The target is a bacterial CopY family transcriptional regulator.

Target sequence: MSRSEKPPLSDLENKVMAIVWKLQEVTADQVRQQLDSEPPLKDSTVRTILRRLEEKGYVSHRLDGRTYVYSPQVRSQSVAADAVRSIIERFCGGSLEALLVGMVDREVVSPETLQQLADKIAEQEKQTKKQDAPPQKPRRKRGA

Starting binder: SPSIIALFLALAEKYGIDDFVEKLRGYLYELVKEQAPNFSEEEVKELYQEIDEFMSFLKNFFKQIMKEEEQQ

The predicted pose of the binder on its target:
């Protein structure tokens, strides 16, 4: 059983959380306006959902004047990574290698495709890391 | 791990989100079937439900990320 994850989200909570990730800083009214719900939700309902998300650790708020402005407490990529890690722990003994080898063995993905994408991702990770960190690594080429 | 999410995103982009999600779902279902003799019927049902919730989350996540890249 997974032990490391924040509580799961309802469908409505997922929709609200997606808006928070998209806009990065939102009021309850902005969330309500962005929701594609029929009938439209009341502002009080959206505020209750945002409070539940905060209790679950997904968002935090600050005051801007008299208004709460909500921001994501976690990145969507981190939530996705935790969910994938849970699956790996549950079904693959905690081994990413076992997951990938199994997917290749079962022909879910081709080994050629997996190799190409893994190499591409390694290059992209280095570029993202340099973008976030001071430029101190003069090497950027590895095999081409 | 950031690397595994990047790989899943790249696979979703290459095969299409719906196709990749369904392939991954099928693979995880097969893993549950292999482990089924070790679990009760209720546990197997719960594992399938967890997989379905995970696939739904990933599908929405992939759509969000690829939409953000478009709207940059």
């Amino acid at each position: 059983m997974s032990r490391s994850e924040k509580p799961p989200l309802s469908d409505l909570e997922n929709k609200v959380m997606a808006i928070v990730w998209k806009l990065q800083e939102v009021t309850a009214d902005q969330v309500r306006q962005q929701l594609d719900s029929e009938p439209p939700l009341k502002d009080s309902t959206v505020r209750t959902i945002l409070r539940r998300l905060e209790e679950k650790g997904y968002v935090s708020h600050r005051l801007d004047g008299r208004t709460y402005v909500y921001s994501p407490q976690v990145r969507s990529q981190s939530v996705a990574a935790d969910a994938v890690r849970s699956i790996i722990e549950r079904f693959c003994g905690g081994s990413l290698e076992a997951l990938l080898v199994g997917m290749v063995d079962r022909e879910v993905v081709s080994p050629e495709t997996l190799q190409q994408l893994a190499d591409k991702i390694a290059e992209q990770e280095k570029q993202t890391k340099k973008q976030d960190a001071p430029p101190q690594k003069p090497r950027r080429k590895r095999g081409a | 791990s950031p690397s595994i999410i990047a790989l899943f995103l790249a696979l979703a982009e290459k095969y299409g989100i719906d196709d990749f999600v369904e392939k991954l779902r099928g693979y995880l279902y097969e893993l549950v079937k292999e482990q089924a003799p070790n679990f009760s019927e209720e546990e197997v049902k719960e594992l399938y439900q967890e997989i379905d919730e995970f696939m739904s989350f990933l599908k929405n996540f992939f759509k969000q990320i690829m939409k953000e890249e478009e709207q940059q």

All structures and outcomes here were predicted by a model, and none has been tested experimentally.

The first step put valine in place of the binder's Phe8 and tyrosine in place of its Phe61, and predicted affinity for the target fell. Phe8 in helix 1 had rested on the target's Val84, and Phe61 in helix 3 on Ser76, Gln77 and Ala80. The variant could not be placed reliably, so either the smaller side chain or the added hydroxyl might have been responsible. The starting design remained the incumbent, the best so far.

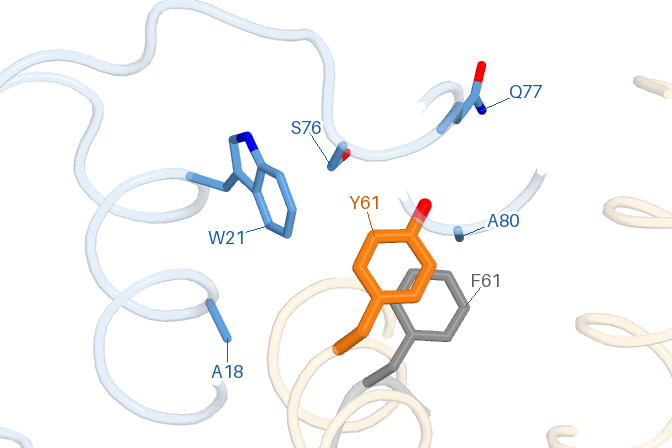
Tyrosine in place of Phe61 near the target's Ser76, Gln77 and Ala80, with the old side chain gray, the new one orange and target residues blue. Here and below, any dashes link polar atoms that lie close in one sampled model; a bond that most other predictions lack is treated as absent in the text.

Aspartate in place of Tyr27 came next, and on predicted binding the advantage went to the incumbent. This helix 2 tyrosine had lain across the target's Leu99, Gly102, Met103, Arg106 and Val108. The variant's position was uncertain, but a short, charged side chain was probably poor cover for such a largely nonpolar patch.

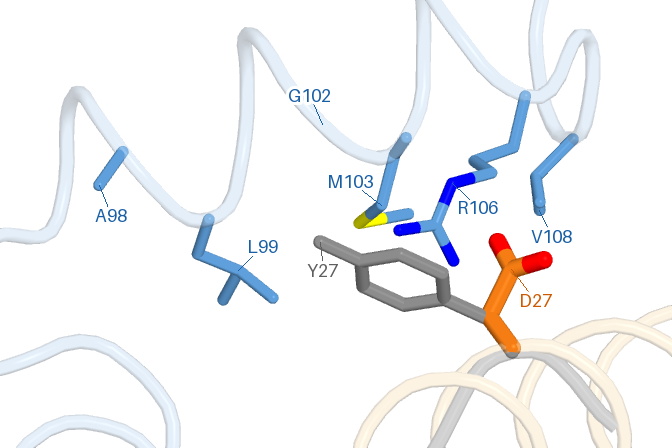
Aspartate in place of Tyr27, overlaid on the earlier design's pose, near the target's Leu99, Gly102, Met103, Arg106 and Val108.

With aspartate in place of Glu30 and lysine in place of Tyr48, the modelled interface became stronger. Glu30 had only grazed the target's Arg106, whereas the shorter aspartate formed a salt bridge with it. Position 48 made no lasting contact before or after. Elsewhere, the binder's Ser56 and Gln64 gained contacts with the target's Asp11 and Lys22, respectively. Neither replacement could be credited alone, and both passed into the new incumbent.

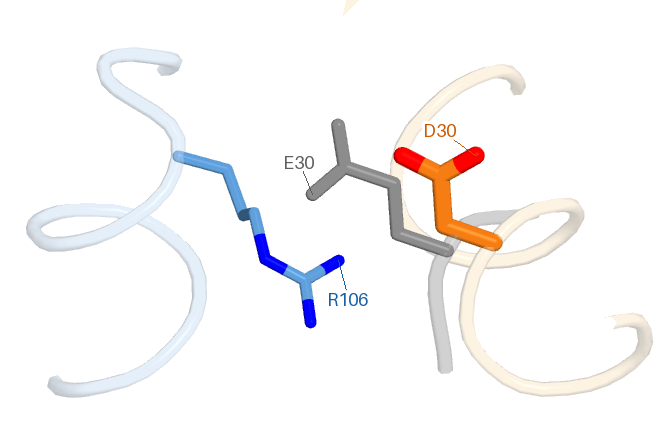
Aspartate in place of Glu30 beside the target's Arg106.

Modelling suggested that, given glutamate in place of Ile5 and lysine in place of Glu34, the binder lost a great deal of affinity. No dependable pose emerged. Ile5 had sat against the target's Ala80 and Ala81, an awkward spot for a charge, and Glu34 had paired with Arg106, which lysine would tend to repel. Either could have done the damage, and both were dropped.

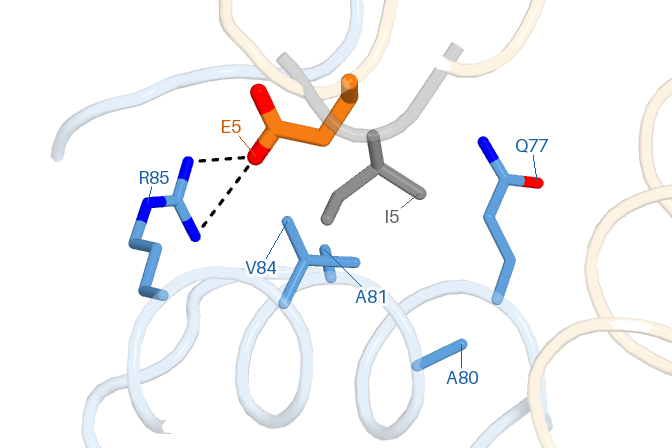
Glutamate in place of Ile5 near the target's Ala80, Ala81 and Val84.

With phenylalanine in place of Tyr27, predicted affinity stayed about where it was. The ring still covered the target's Leu99, Gly102, Met103 and Arg106 and also reached Val108, while the binder's Asp30 lost its salt bridge and Tyr15 lost contacts with the target's Ser110 and Thr113. Taken with the aspartate result, this suggested that the ring mattered more than the hydroxyl. The incumbent kept its tyrosine.

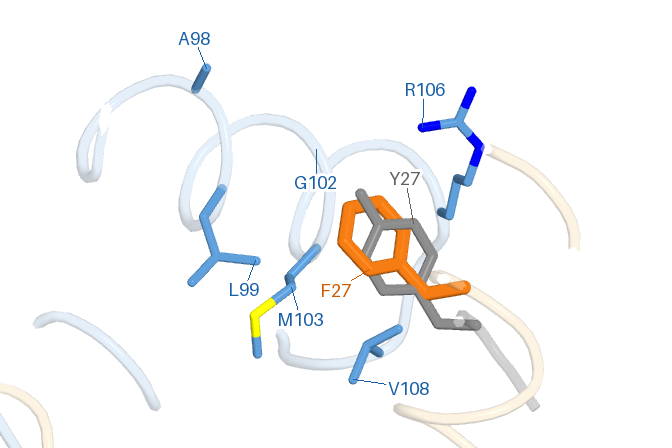
Phenylalanine in place of Tyr27 among the target's Leu99, Gly102, Met103, Arg106 and Val108.

Valine in place of Ala10 was then compared with the incumbent, and the incumbent had the edge in predicted binding. Ala10 in helix 1 had nestled against the target's Leu117, and the variant could not be positioned with confidence. Branched valine may have crowded that contact, and it also suits a helix less well than alanine.

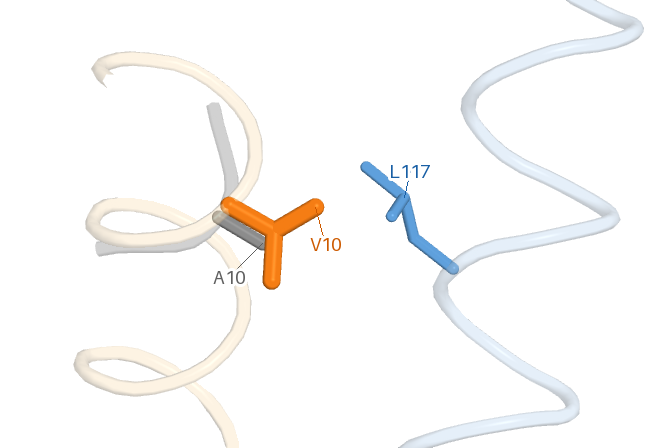
Valine in place of Ala10 next to the target's Leu117.

Under glutamine in place of Ile51, the predicted interface became much weaker. Ile51 in helix 3 had pressed against the target's Phe91, along with the binder's Leu31 and Val32. With no trustworthy pose to inspect, a plausible reading was that the polar amide disrupted this hydrophobic cluster. Isoleucine stayed.

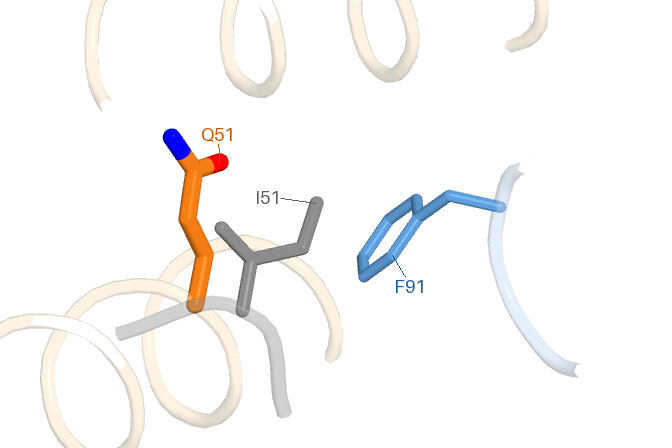
Glutamine in place of Ile51 beside the target's Phe91.

Upon receiving methionine in place of Gln64, the binder gained affinity in the model. Glutamine, late in helix 3, had touched the target's Ala18 and Lys22. Methionine kept both and added Trp21, probably because its flexible, nonpolar chain fitted well against the indole ring. This variant became the incumbent.

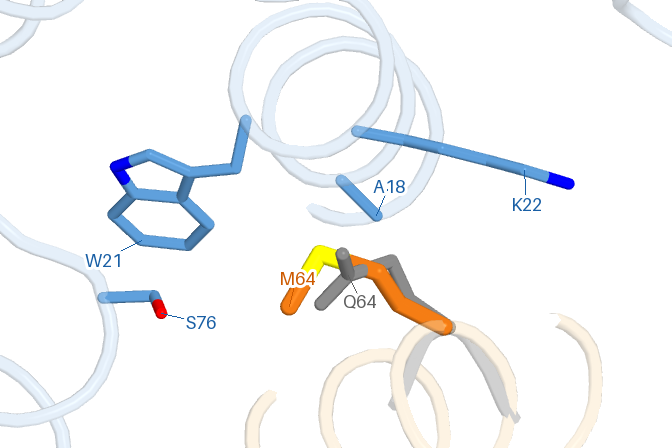
Methionine in place of Gln64 near the target's Ala18, Trp21 and Lys22.

With aspartate in place of Phe57, predicted affinity dropped sharply. The helix 3 phenylalanine had bridged two parts of the target, Asn14 and Trp21 on one side and Val79 and Ala80 on the other. The model found no convincing placement for the variant. Removing the ring and putting a charge among mostly nonpolar neighbours were both likely costs, and Phe57 was retained.

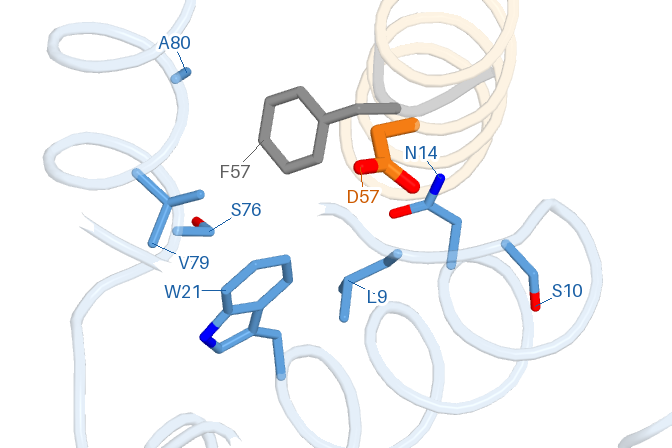
Aspartate in place of Phe57, overlaid on the earlier design's pose, near the target's Asn14, Trp21, Val79 and Ala80.

Between asparagine in place of Phe61 and the incumbent, predicted binding favored the incumbent. Phenylalanine had spanned the target's Ser76, Gln77 and Ala80, but asparagine reached only Ala80. Farther off, the binder's Ile4 and Phe54 lost the target's Val84, and Phe20 lost Met103. The broad ring may have helped seat the binder as a whole.

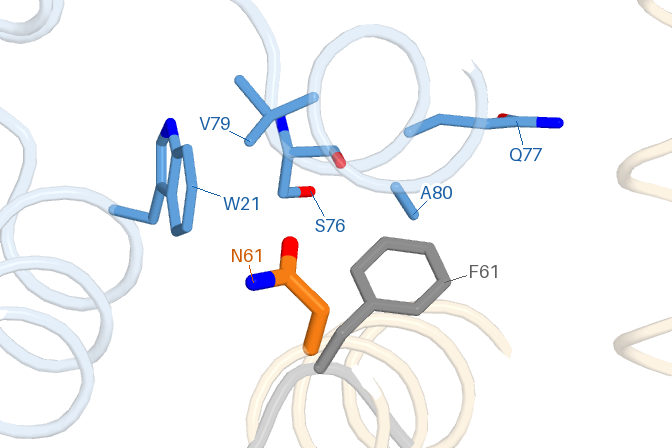
Asparagine in place of Phe61 near the target's Ser76, Gln77 and Ala80.

The next step put tyrosine in place of Ser3 and methionine in place of Phe57, and the computed interface weakened. Tyr3, in the binder's opening loop, lay against the target's Ile121 and Glu125, which serine had scarcely reached. Met57 held on to Asn14 and Val79 but gave up Trp21 and Ala80, and other contacts shifted across the interface. The missing ring was a reasonable suspect, though the two effects could not be separated. Neither replacement was kept.

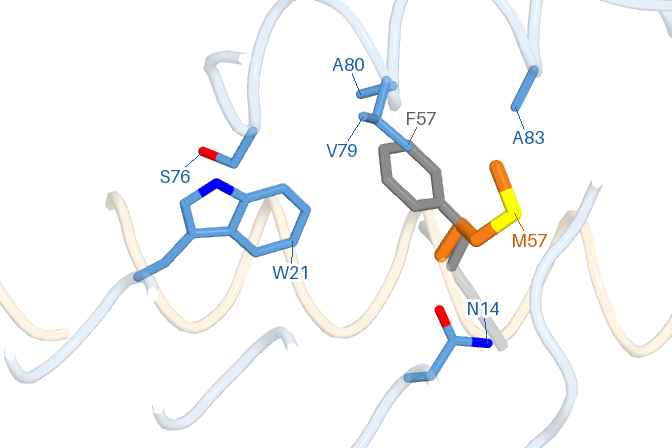
Methionine in place of Phe57 near the target's Asn14, Trp21, Val79 and Ala80.

Modelling indicated that, with glutamate in place of Lys23 and alanine in place of Met64, the binder lost much of its affinity. Position 23 touched the target's Val108 either way. Ala64 kept Ala18 but fell short of Trp21 and Lys22, and the binder's Leu24 slipped off the target's Met103. The shortening at 64 fitted the earlier benefit of methionine, but the charge reversal might also have hurt, perhaps by facing the target's nearby Glu107. The incumbent stood.

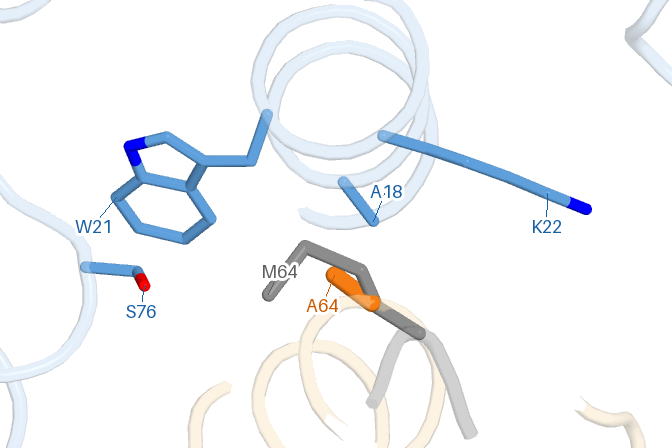
Alanine in place of Met64 near the target's Ala18, Trp21 and Lys22.

With valine in place of Ile5, predicted affinity rose. Valine stayed against the target's Ala80 and Ala81 but no longer touched Val84, and the binder's Phe20, Tyr27 and Leu47 also shed contacts. Those losses did not explain the gain, although a smaller nonpolar side chain may simply have fitted more comfortably. Val5 was carried forward.

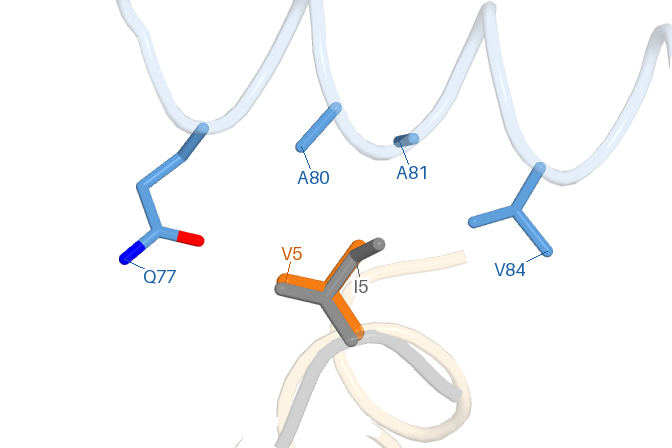
Valine in place of Ile5 near the target's Ala80, Ala81 and Val84.

When glutamine in place of Leu47 was weighed against the incumbent, the predicted binding advantage went to the variant, which took over. Both side chains touched the target's Phe91, so the contacts offered no explanation. Position 47 may have been more exposed than position 51, where the same amide had fared so differently.

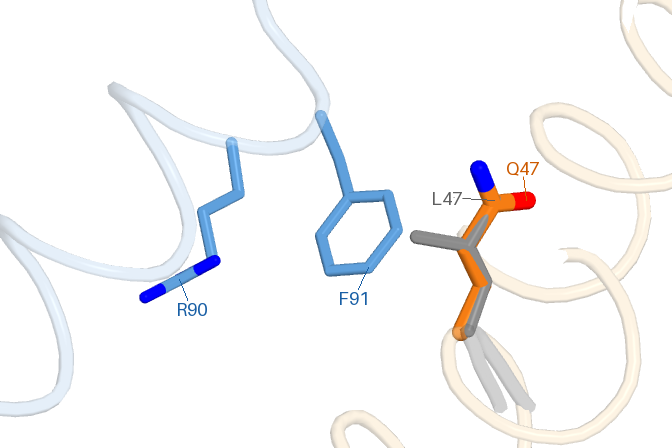
Glutamine in place of Leu47 beside the target's Arg90 and Phe91.

Under tryptophan in place of Gln47 and isoleucine in place of Phe54, the modelled interface became neither clearly stronger nor weaker. Trp47 added the target's Arg90 to its Phe91 contact, and the binder's Leu28 also reached Phe91. Ile54 kept Ile87 but lost Ala83 and Val84. Gains and losses may have cancelled, or neither replacement mattered much. The incumbent was unchanged.

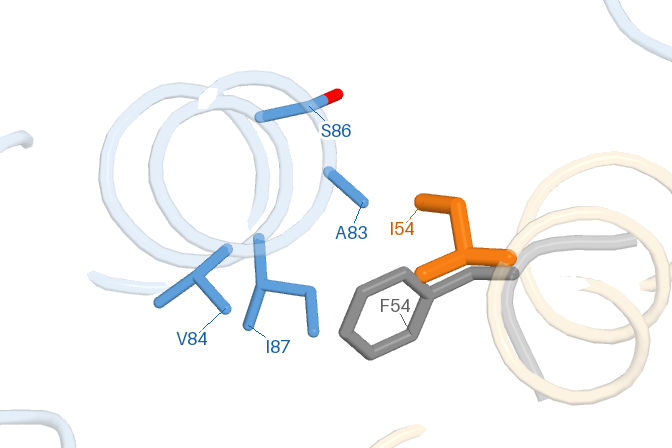
Isoleucine in place of Phe54 near the target's Ala83, Val84 and Ile87.

The model suggested that, with glutamate in place of Lys67, the binder roughly retained its affinity. Lysine had made no consistent contact, while glutamate formed a salt bridge with the target's Lys22. Charge pairs at the edge of an interface compete with water and often add little, which may have been the case here. The replacement was not adopted.

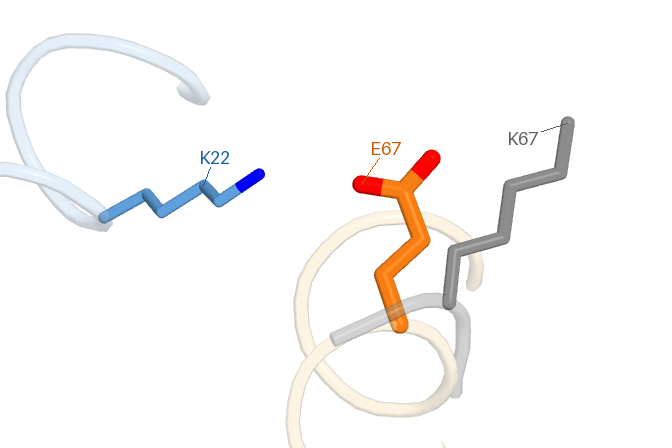
Glutamate in place of Lys67 beside the target's Lys22.

With leucine in place of Phe57, predicted affinity fell steeply. Leucine kept the target's Asn14, Val79 and Ala83 but, like methionine, missed Trp21 and Ala80. Other contacts rearranged, with the binder's Phe54 leaving the target's Val84 for Ser86 and Phe91. Being hydrophobic was apparently not enough at this position, and all three substitutes pointed to a need for the ring's size and shape.

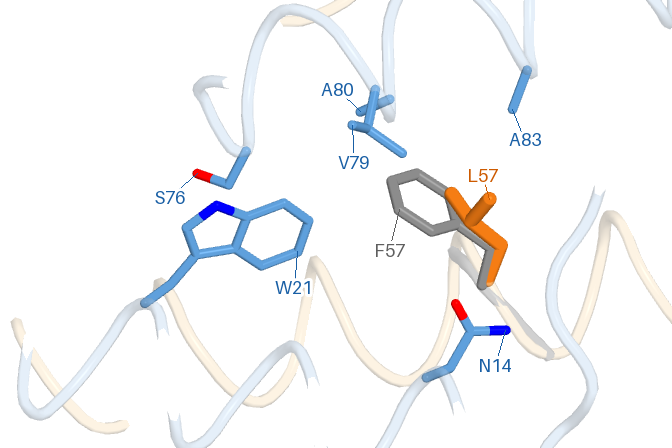
Leucine in place of Phe57 near the target's Asn14, Trp21, Val79, Ala80 and Ala83.

The best design was therefore the incumbent carrying Val5, Asp30, Gln47, Lys48 and Met64. It had a confidently modelled interface and was predicted to bind far better than the starting design.

Final binder: SPSIVALFLALAEKYGIDDFVEKLRGYLYDLVKEQAPNFSEEEVKEQKQEIDEFMSFLKNFFKMIMKEEEQQ

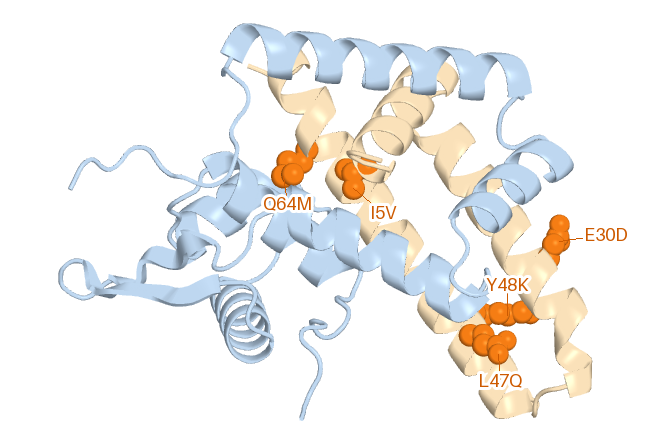
The whole final complex, with the target pale blue, the binder pale orange and the side chains that differ from the start as orange spheres.

For this target, the predictions favored aromatic rings at three binder positions: phenylalanine at 57, reaching the target's Trp21 and Ala80; phenylalanine at 61, over Ser76, Gln77 and Ala80; and tyrosine or phenylalanine at 27, across the patch around Met103. They also favored isoleucine at 51 against the target's Phe91 and methionine at 64 against Trp21. In helix 1, compact nonpolar residues did best, with valine at 5 and alanine at 10. Glutamine was preferred to leucine at 47, and the best design set acidic residues at 30 and 34 against the target's Arg106 and at 50 against Arg90, though their separate worth was never isolated.

The predictions argued against short polar or charged side chains at 27, 57 and 61, leucine at 57, glutamine at 51 and valine at 10. Paired replacements cast less certain doubt on a charge at 5, reversed charges at 23 and 34, and alanine at 64. Above all, the predictions favored close-fitting nonpolar contacts, and an extra contact or salt bridge was no guarantee of a better design.